# Antibody mutations against a RelE family toxin

The target was a type II toxin-antitoxin system RelE family toxin from Piscirickettsia, possibly a single domain of it.

Target (residues written without a prefix): MPTYELRFKKSAIKDLTKITKSLPKSKRRLLKEQIDSLSYNPQPENSKKLKGYDSLYRVNMDNYRVVYTIEKGCIYIIEVILVAHRGEVYKLLKQMKVT

Starting Fv (heavy chain H:, light chain L:, each numbered sequentially): VH: EVQLVQSGAEVKKPGASVKVSCKASGYTFTNYFMYWVRQAPGQGLEWIGEINPKNGNTNFNEKFKSRATLTVDTSTSTAYLELSSLRSEDTAVYYCARGNRLDYWGQGTLVTVSS VL: DIQMTQSPSSLSASVGDRVTITCKASQNVILKLAWFQQKPGKAPKGLIYSADRLHSGVPSRFSGSGSGTDFTLTISSLQPEDFATYYCQQGVLVEKTFGQGTKVEIK

All structures here were modeled, so read every effect on binding as a prediction rather than a measurement.

## The E5/R7 strand and nearby helices

The first candidate combined H:Y35T, L:N28Q and L:L93A. H:Y35 had hydrogen-bonded to E5 and R7, L:N28 had done so to T17, and L:L93 had rested against K10 and I13. It underperformed badly in silico, and the starting design remained the template. No reliable pose emerged, though the shorter threonine and alanine plausibly could not reach the old partners.

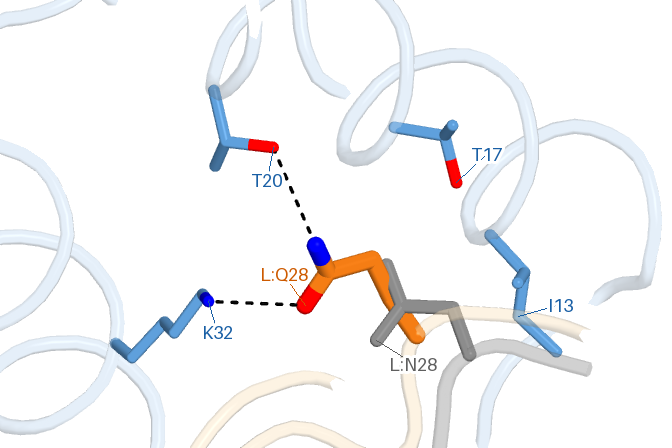
L:N28Q near I13, T17, T20 and K32, with the old side chain gray, the new one orange and target residues blue. Here and below, any dashes link polar atoms that lie close in one sampled model; the text goes by what most predictions agree on, which may be fewer bonds.

Next came H:F33Y, L:L31K and L:K96L, replacing residues that lay against I77, lay against K32 and E33, and formed a salt bridge with E5, respectively. These mutations were expected to hurt severely. The pose shifted, and although H:Y33 hydrogen-bonded to E71, neither new light-chain residue held a contact. Losing the L:K96 salt bridge and placing lysine near the target's K32 may both have been costly.

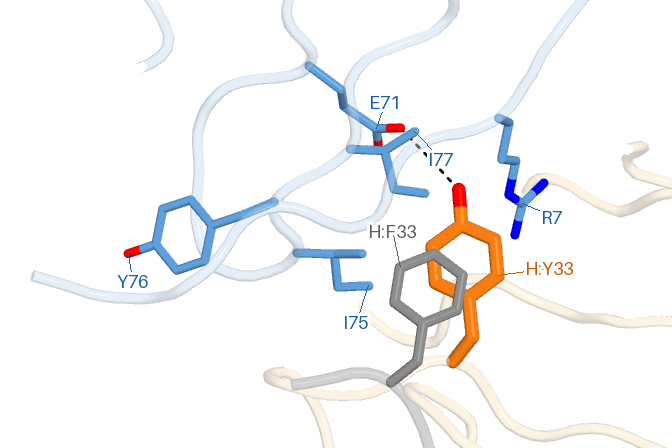
H:F33Y with R7, E71, I75, Y76 and I77.

L:K32Y, L:S50Y and L:D52E altered a contact with L6, a hydrogen bond to D36 and a salt bridge with R29, in that order. The candidate underperformed the template in silico. The tyrosines kept their partners, and L:Y32 added F8, but L:E52 engaged nothing consistently. The extra bulk may have driven the accompanying shift in pose.

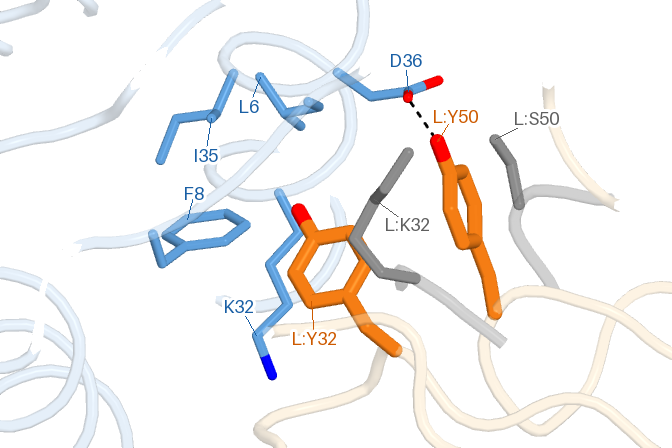
L:K32Y and L:S50Y among L6, F8, K32, I35 and D36.

## The heavy-chain loops and the Y40 edge

In H:Y32R, H:Y35Q and H:N52E, the first position had no stable partner, the second bonded to E5 and R7, and the third grazed E71. The set was expected to hurt. H:R32 only brushed I75, H:Q35 lost the tyrosine's hydrogen bonds, and H:E52 put a negative charge beside E71, where repulsion was likely.

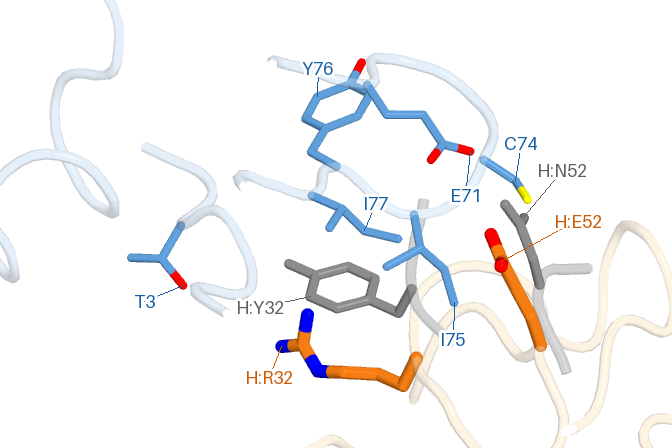
H:N52E and H:Y32R with T3, E71, C74, I75 and I77.

Another candidate carried H:N31D, L:R53L and L:G91L. H:N31 had skimmed C74, L:R53 had packed against and hydrogen-bonded to Y40, and L:G91 had skimmed L6. In silico it underperformed by a wide margin. Without a trustworthy pose the cause stayed unclear, though leucine may not have fitted the glycine's space.

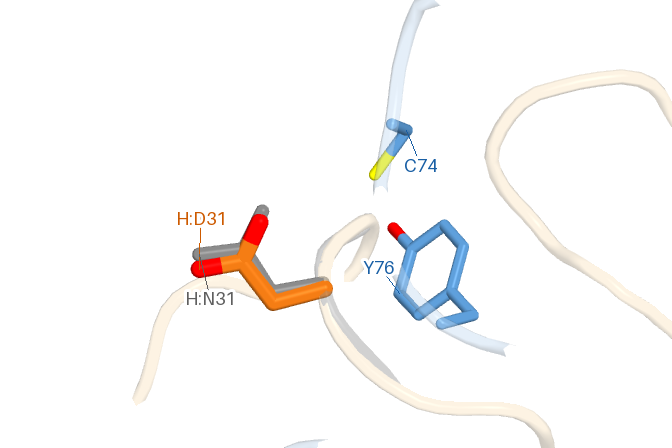
H:N31D, overlaid on the template's pose, near C74 and Y76.

H:E50Q, H:N100A and the framework mutation L:Y49M followed. H:E50 had paired with R7 while sitting near the like-charged E5, H:N100 had bonded to the T3 backbone, and L:Y49 had lightly touched Y40. The prediction was that they would hurt. H:A100 settled against E5, while L:M49 had no lasting contact. Neutral H:Q50 removed the charge conflict with E5 but also the R7 salt bridge, perhaps a poor trade.

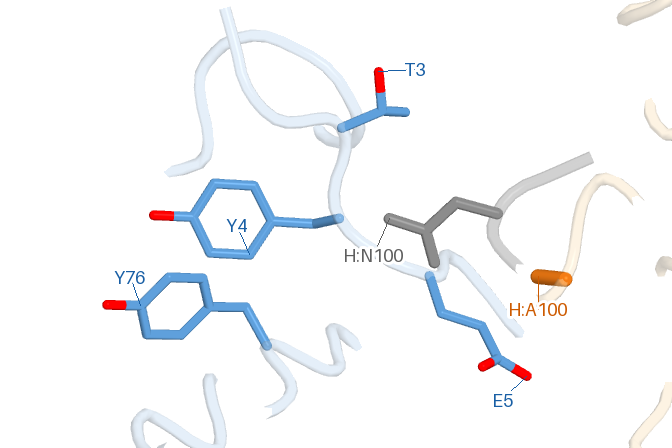
H:N100A beside T3, Y4, E5 and Y76.

H:F33Y returned with L:R53K and L:G91Y, at positions that had met I77, Y40 and, faintly, L6. This candidate underperformed in silico. H:Y33 again bonded to E71, L:K53 let go of Y40, and L:Y91 merely brushed E5, L6 and R7. Contacts with C74 and T3 disappeared elsewhere, suggesting that the new hydrogen bond did not cover the losses.

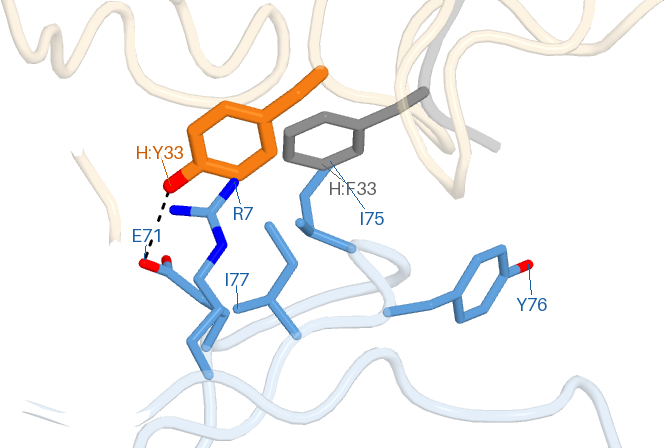
H:F33Y alongside E71, I75, Y76 and I77.

## CDR-L3 and CDR-L1 around R7 and F8

H:T30N, H:Y32E and L:L93Y replaced a threonine at the fringe of C74, a tyrosine with no regular partner, and the leucine against K10 and I13. They were expected to hurt greatly. The model gave no dependable pose, so contacts could not explain the result.

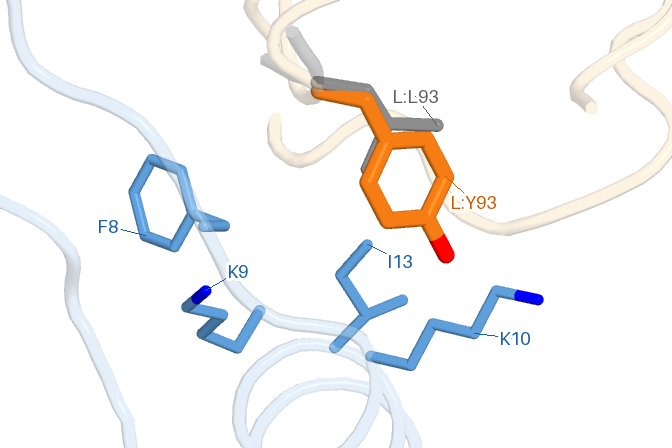
L:L93Y near F8, K9, K10 and I13.

L:I30H, L:V92W and L:V94D changed three aliphatic residues. L:I30 had nestled against F8, L16 and K32, and L:V94 against R7, while L:V92 had touched F8 and I13 and paired its backbone with that of F8. The candidate fell far short, underperforming in silico with no credible pose. Polar histidine and bulky tryptophan may have suited the hydrophobic patch poorly.

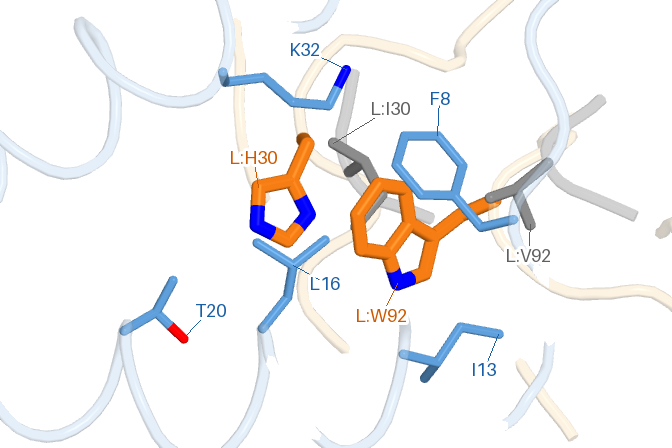
L:V92W and L:I30H with F8, I13, L16, T20 and K32.

L:V94D was then combined with H:N31L and L:R53I, again changing the residues next to R7, C74 and Y40. This candidate outperformed the template in silico and replaced it. In a shifted pose, L:D94 formed a salt bridge with R7 and a hydrogen bond to Y76, while H:L31 grazed T3 and L:I53 held no contact. Charge pairing with R7 was the likeliest benefit, although it had not rescued the previous candidate.

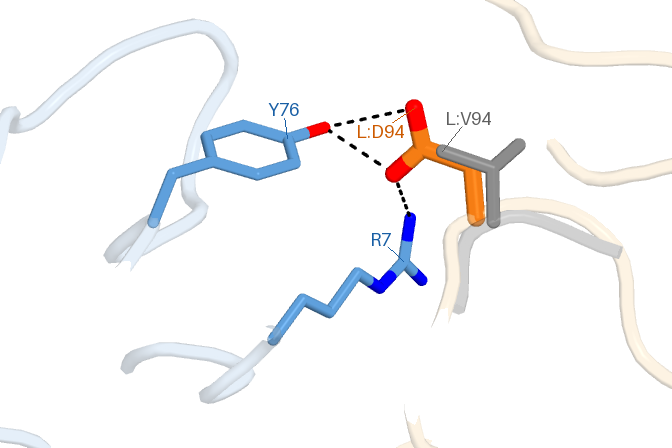
L:V94D with R7 and Y76.

On that template came H:L31R, L:L31W and L:K32R, whose old side chains had lightly touched T3, lain against K32 and lain against F8, respectively. They were expected to help, and all were carried forward. L:W31 packed among F8, L16, K32 and I35 and hydrogen-bonded to D36. L:R32 reached the L6 backbone and paired with D36, while H:R31 met M1, P2 and the T3 backbone. Tryptophan probably suited the site because its ring offers both a broad nonpolar face and a hydrogen-bond donor, but no mutation was tested alone.

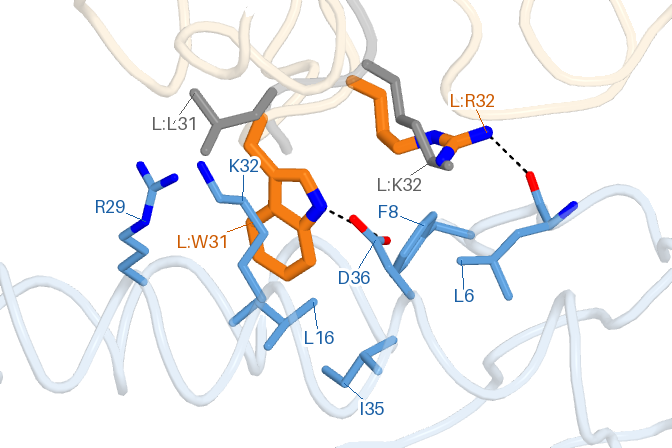
L:L31W and L:K32R among L6, F8, L16, K32, I35 and D36.

## The central strand and the D36 helix

H:F33L, H:Y35H and L:D94S came next. H:F33 now lay across E5, G73 and C74, H:Y35 bonded to E5, and L:D94 held R7 and Y76. The candidate underperformed in silico. H:L33 kept only E5, H:H35 scarcely reached it, and L:S94 leaned on R7 without a salt bridge. The smaller side chains apparently left this surface less well engaged.

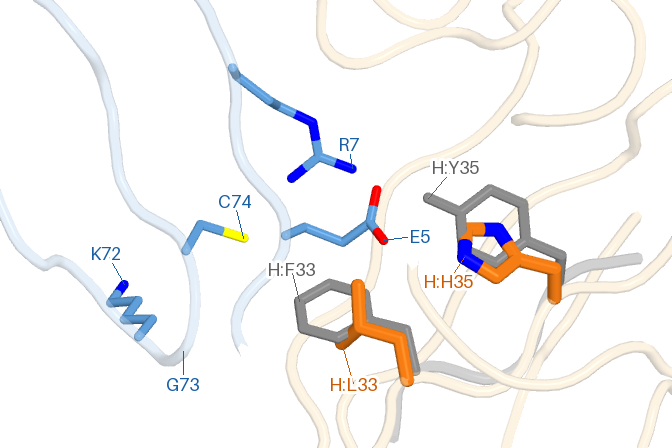
H:F33L and H:Y35H with E5, R7, K72, G73 and C74.

H:N100S, L:W31M and L:I53R altered the asparagine against T3 and the Y4 backbone, the tryptophan between F8 and the D36 helix, and an isoleucine just touching R29 and K32. A large loss was predicted, with the set expected to hurt. H:S100 bonded to E5, and L:R53 paired with E33 but approached the like-charged R29. L:M31 retained only K32, making the missing ring a likely contributor.

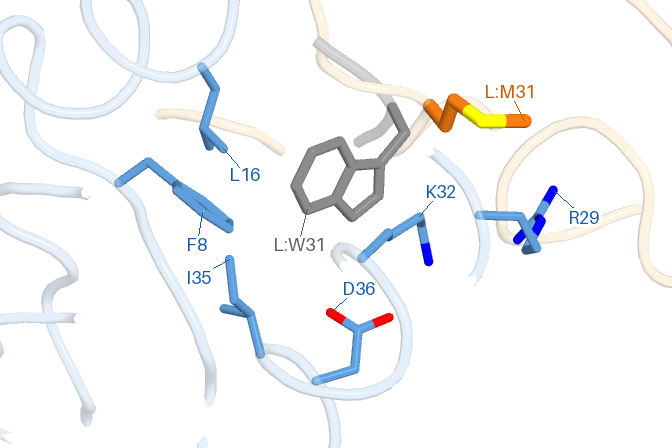
L:W31M with F8, L16, K32, I35 and D36.

With H:Y32A, L:R32E and L:D94S, the old residues had engaged T3, then L6, F8 and D36, then R7 and Y76. The result underperformed the template in silico. H:A32 lost contact, L:E32 kept only F8, and L:S94 hardly touched R7. Both light-chain salt bridges were gone, and glutamate was presumably a poor neighbor for acidic D36.

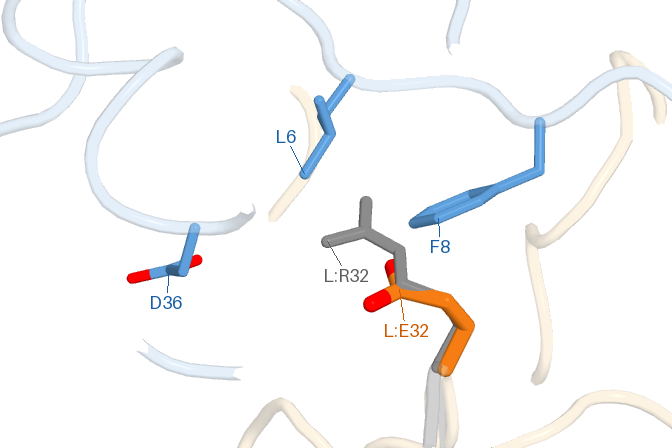
L:R32E near L6, F8 and D36.

## The N-terminus and the F8 patch

H:N100S was also tried with L:I30L and L:L93W. H:N100 had met T3 and Y4, L:I30 had met F8 and I13, and L:L93 had touched Y76 and bonded to R7 through its backbone. Together the mutations were expected to hurt. H:S100 bonded to E5, L:L30 traded I13 for L16, and L:W93 moved to I13. Giving up R7 and Y76 there may have mattered.

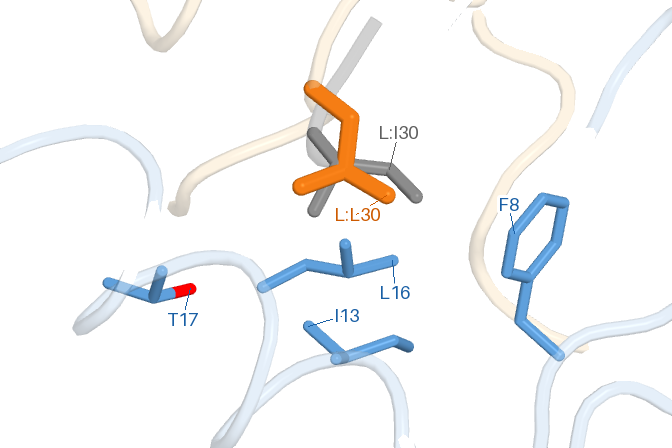
L:I30L with F8, I13, L16 and T17.

The same H:N100S and L:I30L, at the T3/Y4 and F8/I13 contacts, were joined by H:Y104R, at a position with no stable partner. This candidate outperformed the template in silico and took its place. L:L30 covered F8, I13 and L16 together, and H:Y32 gained M1 and P2. H:S100 made only glancing contacts, H:R104 held none, and L:R32 lost its D36 salt bridge. Fuller hydrophobic packing may have helped. The reversal from the previous candidate pointed to keeping L:L93, adding H:R104 or both, though the contacts showed no role for that arginine.

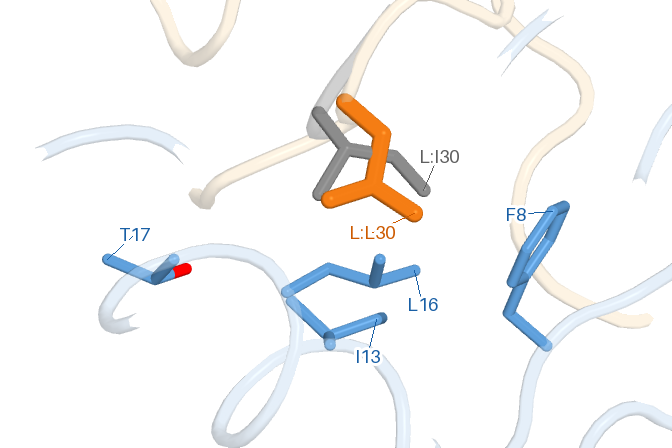
L:I30L against F8, I13, L16 and T17.

## The complete interface

That last candidate was the best overall. It far outperformed the starting design in silico, with a confidently modeled interface, and carried H:N31R, H:N100S, H:Y104R, L:I30L, L:L31W, L:K32R, L:R53I and L:V94D.

Final Fv: VH: EVQLVQSGAEVKKPGASVKVSCKASGYTFTRYFMYWVRQAPGQGLEWIGEINPKNGNTNFNEKFKSRATLTVDTSTSTAYLELSSLRSEDTAVYYCARGSRLDRWGQGTLVTVSS VL: DIQMTQSPSSLSASVGDRVTITCKASQNVLWRLAWFQQKPGKAPKGLIYSADILHSGVPSRFSGSGSGTDFTLTISSLQPEDFATYYCQQGVLDEKTFGQGTKVEIK

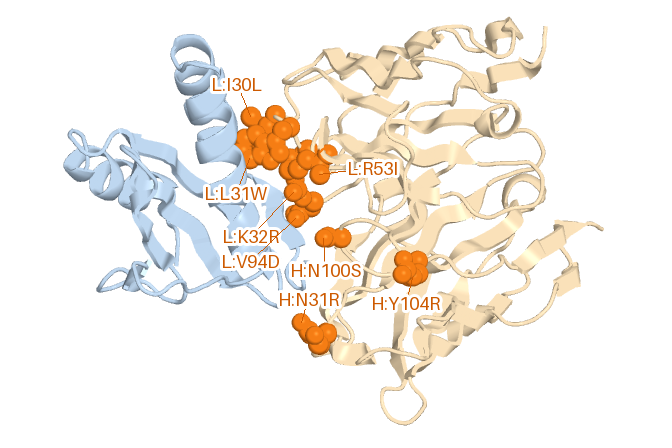
The whole final complex, with the target pale blue, the binder pale orange and side chains that differ from the start as orange spheres.

Because mutations always came in groups, the preferences of individual positions remained inferences. The predictions favored covering the F8, I13 and L16 patch with aliphatic L:L30 and L:V92, and setting L:W31 between F8 and the helix bearing I35 and D36. Beside them, L:R32 bonded to the L6 backbone and L:S50 to D36.

Along the strand, they favored complementary charges: acidic L:D94 and H:E50 for R7, and basic L:K96 for E5, supported by a hydrogen bond from H:Y35. Aromatic H:F33 covered E5, G73 and C74, while H:Y32 and H:R31 lay against the N-terminal loop.

The predictions disfavored candidates that shrank H:Y35 or L:W31, replaced H:F33 or L:L93, enlarged L:G91 or L:V92, removed the charges facing E5 and R7, or put an acid beside D36 or E71.